A nanobody against a nuclease, edit by edit

The nanobody covers a largely hydrophobic stretch of the nuclease, where a helix ending in lysines runs through a proline-bearing loop into a strand. Charged loops flank this patch.

Target sequence: MVKVAGIDLAGKEKNPTGICILGDKIELFTLYKNDDIIECISDASPQLVAIDAPLMEGEIRVRDVDMELKKYGAMPPTMKSMRELCLRGIDIVKKIPFPVIEVFPTASAKIMGFYEKDYKKMANLLGIKPKNEHEMDAYIAALTGRLYLKGKAIEIGKKEKVVIPLKSARIY

Starting nanobody: EVQLVESGGGLVQAGGSLRLSCAASGSISSVQAMGWYRQAPGKQRVVVASITSDGITYYSNSVKGRFTISRDNAKNTVYLQMNSLKPEDTAVYYCWLYKFATDNYWGQGTQVTVSS

Computed backbone of the complex, before any changes:
Amino acid sequence: MVKVAGIDLAGKEKNPTGICILGDKIELFTLYKNDDIIECISDASPQLVAIDAPLMEGEIRVRDVDMELKKYGAMPPTMKSMRELCLRGIDIVKKIPFPVIEVFPTASAKIMGFYEKDYKKMANLLGIKPKNEHEMDAYIAALTGRLYLKGKAIEIGKKEKVVIPLKSARIY
Amino acid sequence: EVQLVESGGGLVQAGGSLRLSCAASGSISSVQAMGWYRQAPGKQRVVVASITSDGITYYSNSVKGRFTISRDNAKNTVYLQMNSLKPEDTAVYYCWLYKFATDNYWGQGTQVTVSS
């Protein structure tokens, strides 16, 4: 069975990271340490990992794609908290032995038509039971990855690319 | 911008061995991971083995102990040594390379057929 993993990565290990393993069933986890996250992903053996963290090589900078994501509420990677997230994301993907894409769950939810500020409303609409907003965002990340595998998502940006659903993938 | 060329597939009797090779060329200075996926007829493509730039290896449970992934950095080539082959290993094997961010590349695939 093909699985997709979604990660809503926190900037620090002390803060909760959301994980979704999306396959025949939906599994949601709240994890903290990098080793636990990597073990969870490796045990699931997903075909694709969709991560909510800015990924770039070299110095942390504002990317072309960050300007495109601004309309969906993205914060620039150069803010202190986002710099920590970016550095952590880079460290984690170096240890993930599966294909990786960057996603932005807020954009995905807005494009697919089910975005709500209160994650509980989105969870009720989607028929899932996340423990917190991080698990909700991880689920949306995994959905975006599934759409990508089905050819119903596109890469935006020039050098660094982020995957968002096609408007035609609107199902909610 | 990245090209992957697989080789080494073929027909082999159960219990036999094959060695797959995948040569990478193009813009490969920032490769994070390489590996092998396989797709059996009517099934989805699934991971077989992979290796990260940090040297971390992964093997699916179905091949652990039988397959070995390795890389030759000088040749930008990844290898899959497949021992004790079984009919259920029959599939098209795809080389995969993750460069960075959302940059994933796939080879054209090489057929491995294991006869009983």
């Amino acid at each position: 069975m093909v699985k997709v993993a979604g990660i809503d990565l926190a900037g620090k290990e002390k803060n909760p990271t959301g994980i979704c393993i999306l396959g025949d069933k939906i599994e949601l986890f709240t994890l903290y340490k990098n080793d636990d996250i990597i073990e969870c992903i490796s045990d699931a053996s997903p075909q694709l990992v969709a991560i909510d963290a800015p990924l770039m090589e070299g110095e942390i900078r504002v990317r072309d794609v960050d300007m495109e994501l601004k309309k969906y509420g993205a914060m620039p990677p150069t803010m202190k908290s986002m710099r920590e997230l970016c550095l952590r994301g880079i460290d984690i993907v170096k240890k993930i032995p599966f294909p990786v894409i960057e996603v932005f769950p807020t954009a995905s939810a807005k494009i697919m038509g089910f975005y709500e500020k209160d994650y509980k409303k989105m969870a009720n609409l989607l028929g899932i039971k996340p423990k917190n907003e991080h698990e909700m965002d991880a689920y949306i990340a995994a959905l975006t990855g599934r759409l990508y595998l089905k050819g119903k998502a596109i890469e935006i940006g020039k050098k660094e690319k982020v995957v968002i659903p096609l408007k035609s993938a609107r199902i909610y | 911008e990245v090209q992957l060329v697989e080789s080494g597939g073929g027909l082999v009797q159960a219990g036999g061995s094959l060695r797959l090779s995948c040569a990478a060329s193009g813009s490969i200075s920032s490769v994070q991971a390489m590996g092998w996926y396989r797709q059996a007829p009517g099934k989805q493509r699934v991971v077989v083995a992979s290796i990260t730039s940090d040297g971390i290896t992964y093997y699916s449970n179905s091949v652990k102990g039988r397959f070995t992934i390795s890389r030759d950095n000088a040749k930008n080539t990844v290898y899959l040594q497949m021992n004790s082959l079984k009919p259920e290993d029959t599939a098209v094997y795809y080389c995969w390379l993750y460069k960075f961010a959302t940059d994933n590349y796939w080879g054209q695939g090489t057929q491995v057929t294991v006869s009983s």

Numbering is sequential along each chain, not by an antibody scheme. All structures and changes in binding here are computed, not measured.

At the start, the target's Pro97, Phe98 and Pro99 lie against the binder's CDR2 (Ser50, Thr52, Tyr58), framework (Tyr37, Val47, Trp106) and CDR3 residue Trp96. CDR3 continues along the target's Val100 and Ile101 toward Lys161, while CDR1 reaches its Glu57. Each mutant is made from, and compared with, the best design so far, called the reference.

1. The S30N/Y58I mutant has lower predicted affinity than the reference. In CDR1, Asn30 keeps the hydrogen bond Ser30 makes to the target's Glu57. In CDR2, Tyr58 rests on the target's Ser42, Pro97 and Phe98 and hydrogen-bonds to Ser45, whereas isoleucine reaches only Pro97. Neighbouring binder contacts loosen too, despite gains elsewhere, so losing the ring is the likelier cause.

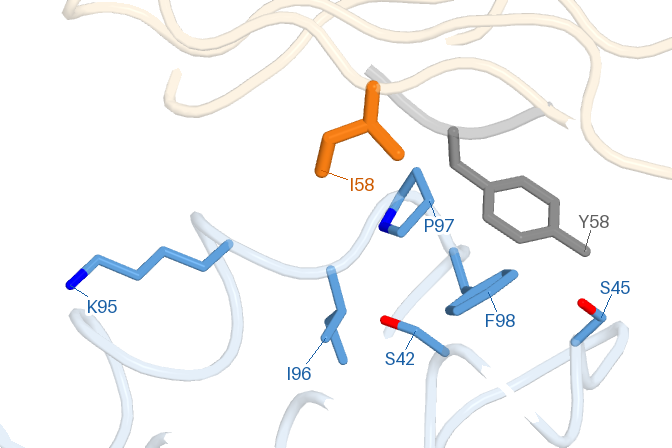
Y58I near the target's Ser42, Ser45, Pro97 and Phe98, with the old side chain gray, the new one orange and target residues blue. Here and below, any dashes link polar atoms that lie close in one sampled model; a bond that most other predictions lack is treated as absent in the text.

2. According to the prediction, I56M with Y58R makes the binder much worse at holding the target. In CDR2, Ile56 leans on the target's Lys95, but methionine finds no stable partner. Arg58 still meets the target's Ser42 and Pro97 but gives up Phe98 and Ser45. A flexible, charged chain probably covers this patch poorly, though either edit could contribute.

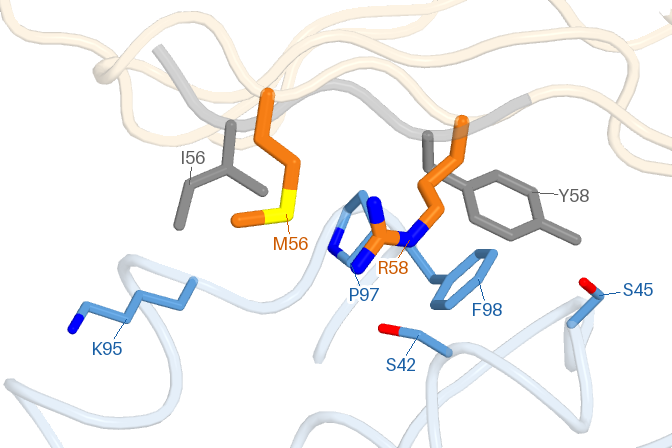
Y58R and I56M beside the target's Ser42, Ser45, Lys95, Pro97 and Phe98.

3. S30D with Y58R may render the binder far less potent, the prediction suggests. The complex cannot be modelled reliably, so the new contacts are unknown. Aspartate would put a negative charge where Ser30 bonds to the target's acidic Glu57, and arginine again removes the ring lying against its Phe98.

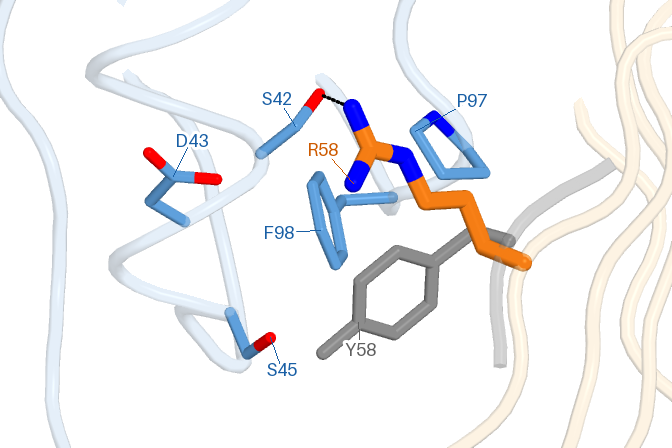
Y58R with the target's Ser42, Asp43, Ser45, Pro97 and Phe98.

4. For A33D with N104L, computed affinity declines sharply, again without a trustworthy structure. In the reference, CDR1's Ala33 just grazes the target's Ile96, while CDR3's Asn104 sits against Pro99 and hydrogen-bonds to the Val100 backbone. Aspartate would bring charge to a nonpolar neighbour, and a leucine side chain cannot hydrogen-bond. Either might be costly.

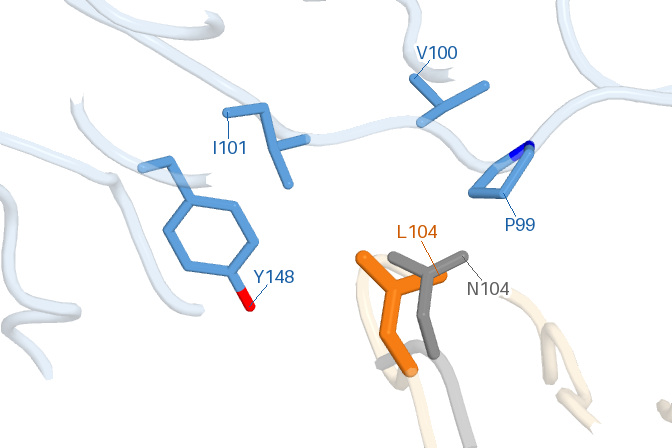
N104L beside the target's Pro99, Val100, Ile101 and Tyr148.

5. The CDR3 mutant W96Y/A101M has far lower predicted affinity. Trp96 spans the target's Pro97, Phe98 and Pro99; tyrosine keeps Pro99 and bonds to the Pro97 backbone but leaves Phe98. Met101, replacing an alanine that hardly meets the target, reaches its Met56, Glu57 and Glu160, while the binder's Thr102 loses Glu155. The added contacts may not repay the loss of tryptophan's broad face.

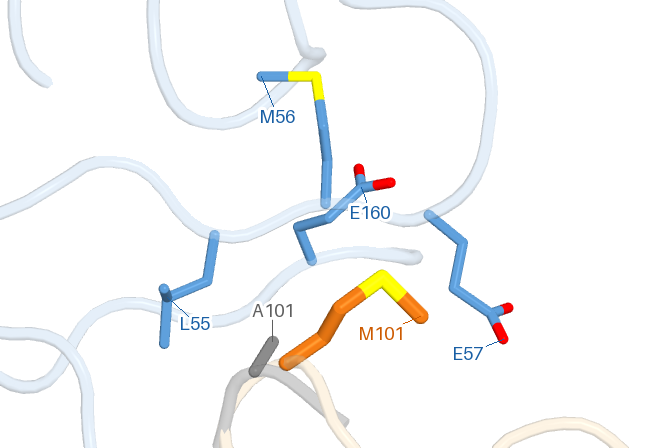
A101M among the target's Leu55, Met56, Glu57 and Glu160.

6. Q32E with D54L is predicted to make the binder worse at holding the target. Gln32 in CDR1 and Asp54 in CDR2 only brush the helix-end lysines. Glu32 now lies against the target's Lys94, and Leu54 against Lys94 and Lys95, while the binder's Val47 loses Phe98. These contacts do not clearly explain the decline.

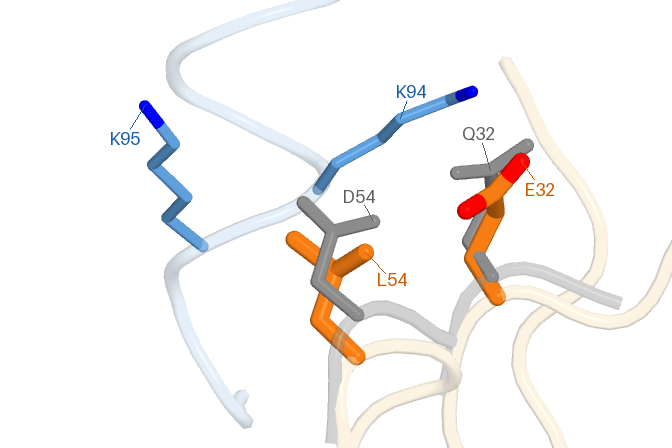
D54L and Q32E next to the target's Lys94 and Lys95.

7. S50I alone may render the binder far less potent, and the prediction yields no dependable arrangement of the chains. Ser50 in CDR2 nestles against the target's Pro97 and hydrogen-bonds to its backbone. Isoleucine removes the hydroxyl and adds branched bulk, presumably where there is little room.

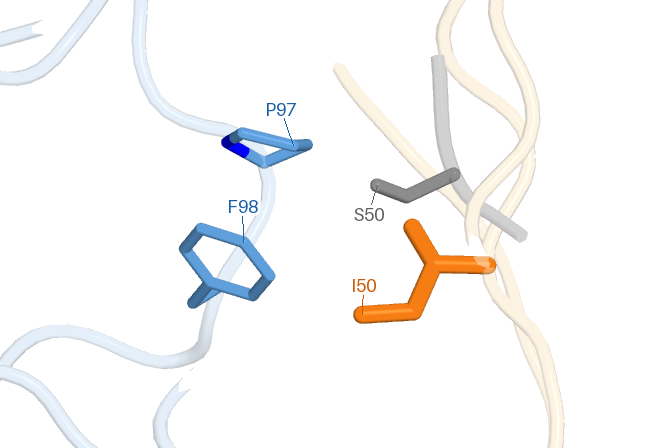
S50I by the target's Pro97 and Phe98.

8. With T52G and Y98W, expected affinity falls steeply, and the binder's placement is uncertain. Glycine strips away the CDR2 side chain touching the target's Lys95 and Pro97. Tryptophan enlarges the CDR3 ring resting on the target's Val100. A gap at one site or crowding at the other could be responsible.

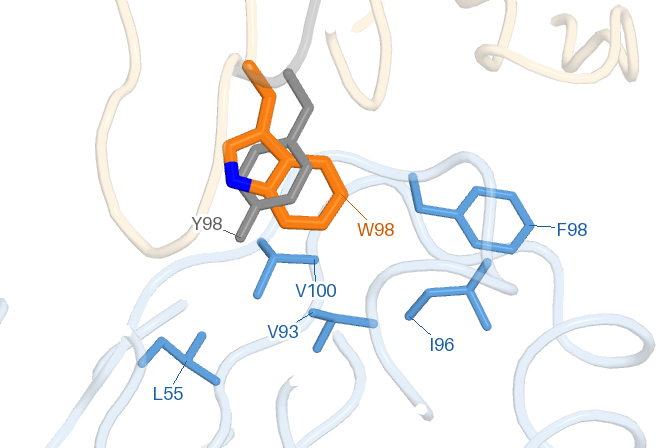
Y98W among the target's Leu55, Val93, Ile96, Phe98 and Val100.

9. The S50D/W96F mutant has much lower predicted affinity and no reliable docked structure. Both original residues contact the target's Pro97. Aspartate would put a charge beside its backbone carbonyl, to which it normally cannot donate a hydrogen bond, and phenylalanine offers less surface than Trp96 spreads across Pro97 to Pro99.

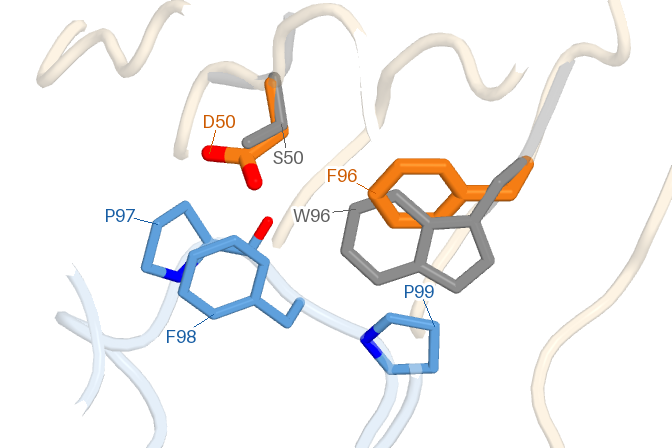
S50D and W96F, laid onto the reference's pose, with the target's Pro97, Phe98 and Pro99.

10. According to the prediction, Y58F makes the binder better at holding the target, and this mutant becomes the reference. The ring stays on the target's Pro97 and Phe98 and now touches Ser45 rather than Ser42, without the hydrogen bond. The binder's Phe100 also picks up Ile90. Taken with the isoleucine and arginine mutants, this suggests the ring matters and the hydroxyl is dispensable.

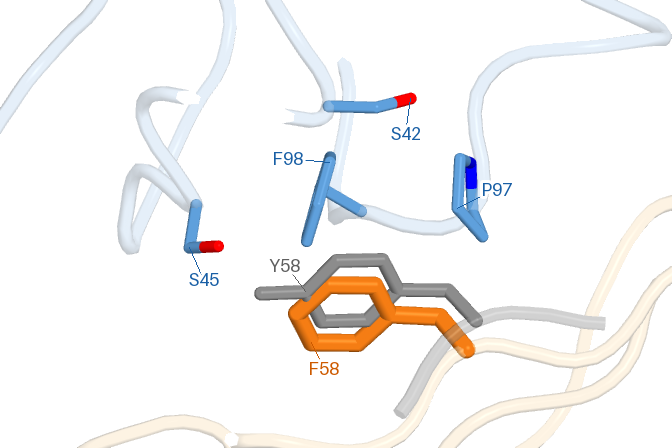
Y58F with the target's Ser42, Ser45, Pro97 and Phe98.

11. T52L with I56S may render the binder more potent, going by the prediction, and both edits carry forward. In the current reference, Thr52 touches only the target's Pro97; leucine reaches Lys95 as well, plausibly lying along its aliphatic stem. Neither isoleucine nor serine at binder position 56 holds a lasting contact. Hydrogen bonds to the target's Glu57 and Val2 disappear. Leucine looks the likelier contributor, but is not tested alone.

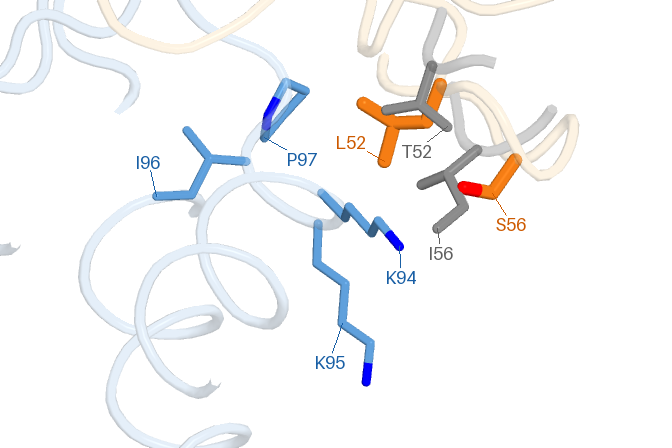
T52L and I56S near the target's Lys94, Lys95, Ile96 and Pro97.

12. For A101P with T102S, computed affinity improves, and both CDR3 edits join the reference. Proline settles against the target's Leu55 and Met56, where alanine makes only glancing contact, and may stiffen the loop. Ser102 keeps threonine's contact and backbone hydrogen bond with the target's Lys161, but releases Ile101, Glu102 and Glu155. In CDR1, Ser30 regains Glu57 and Gln32 bonds to the Lys94 backbone.

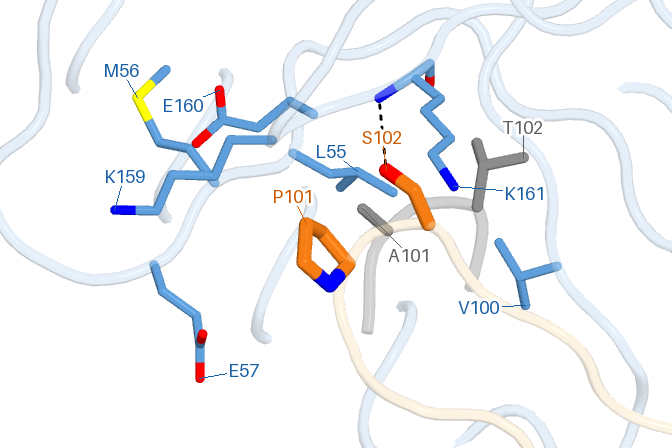
T102S and A101P with the target's Leu55, Met56, Val100 and Lys161.

13. The W96F/P101F mutant has lower predicted affinity than the reference. Phe96 retains the target's Pro99 but loses Pro97 and Phe98. Phe101 keeps proline's partners and extends to the target's Glu57, Lys159 and Glu160, while the binder's Phe100 slips off Leu55. As with W96Y/A101M, wider reach at the charged rim seems not to offset thinner coverage of the centre.

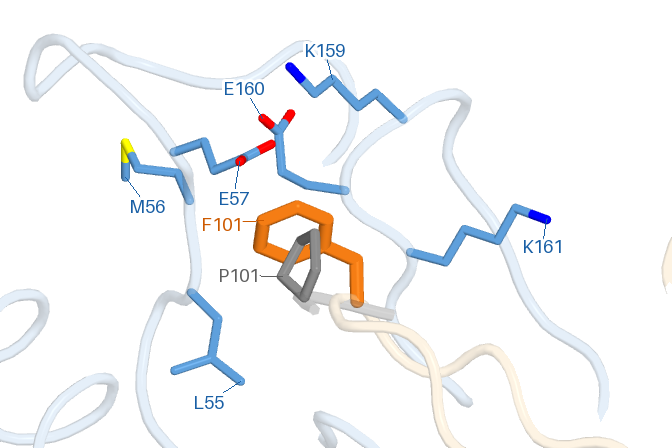
P101F among the target's Leu55, Met56, Glu57, Lys159 and Glu160.

14. L52E is predicted to make the binder much worse at holding the target. Leucine lies against the target's Lys95 and Pro97, whereas glutamate only skims the stretch from Lys94 to Pro97. The binder's Ser50 also loses its packing against Pro97. Despite the nearby lysines, this site appears to want nonpolar contact rather than an opposite charge.

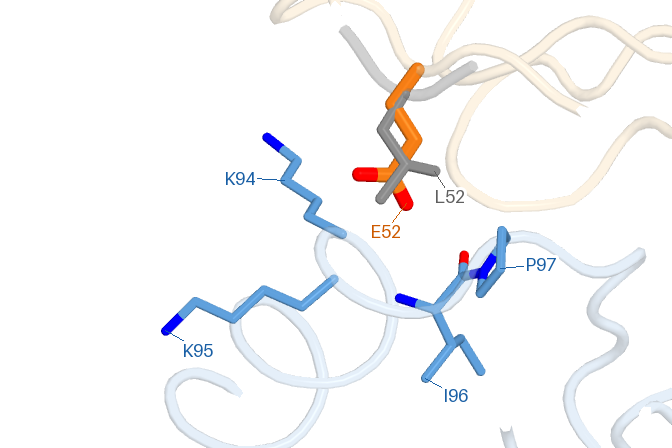
L52E beside the target's Lys94, Lys95, Ile96 and Pro97.

15. S30G may leave the binder about equally potent, by the prediction, and the reference keeps serine. Glycine loses the hydrogen bond to the target's Glu57 and makes no steady contact in its place. That peripheral bond probably contributes little, which also points toward position 58 as the problem in the first mutant.

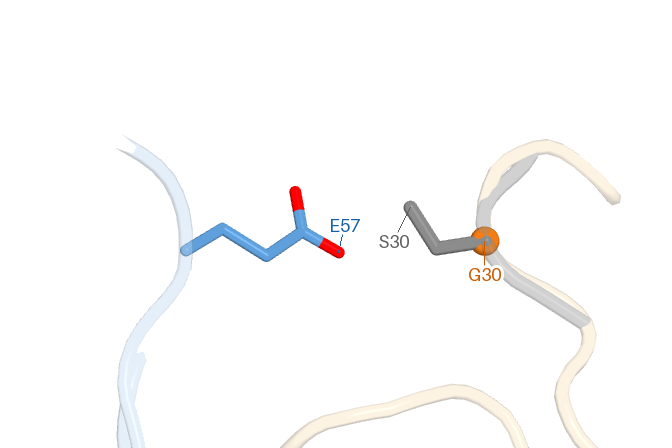
S30G next to the target's Glu57.

16. With Y98H and P101T, expected affinity declines. Tyr98 now touches the target's Val93 and Val100, but the smaller, more polar histidine keeps only Val100. Thr101 retains proline's contacts with the target's Leu55 and Met56, yet the binder's Phe100 loses both, and Ser102 loses its bond to Lys161. Either edit could be unsettling CDR3.

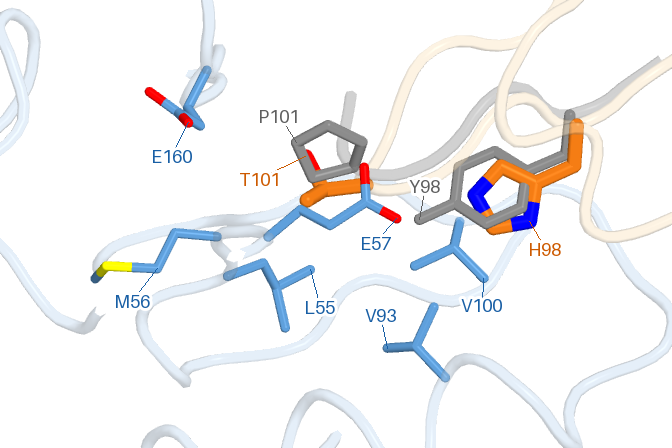
P101T and Y98H with the target's Leu55, Met56, Val93 and Val100.

The best design is the mutant from trial 12, carrying T52L, I56S, Y58F, A101P and T102S. Its predicted binding is far better than the start's, and its interface is modelled with confidence.

Final nanobody: EVQLVESGGGLVQAGGSLRLSCAASGSISSVQAMGWYRQAPGKQRVVVASILSDGSTFYSNSVKGRFTISRDNAKNTVYLQMNSLKPEDTAVYYCWLYKFPSDNYWGQGTQVTVSS

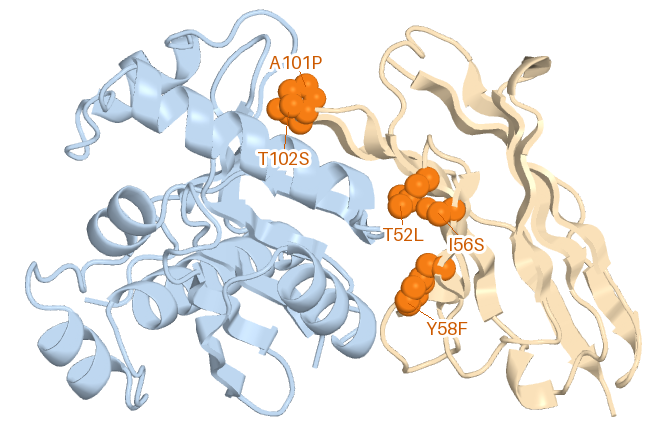
The final complex, with the target pale blue, the binder pale orange and side chains differing from the start as orange spheres.

The predictions favor close, uncharged coverage of the target's Pro97, Phe98 and Pro99. On the binder, that means a small hydrogen-bonding serine at 50, leucine at 52, phenylalanine at 58 and tryptophan at 96, supported by framework Tyr37, Val47 and Trp106. Further along CDR3, they favor Tyr98, Phe100 and Pro101 against the target's hydrophobic Leu55, Met56, Val93 and Val100. The binder's Ser102 and Asn104 bond to target backbone, and its Asp103 forms a salt bridge with Lys161, though close to the like-charged Glu155. Binder positions 30 and 56 appear to carry little.

The clearest things to avoid, from single edits, are branched bulk at 50 and negative charge at 52. Paired edits also argue, less firmly, against losing the ring at 58, shrinking Trp96, changing Tyr98 or Asn104, and placing large side chains at 101. Extra contacts with the charged rim do not by themselves bring better predicted binding.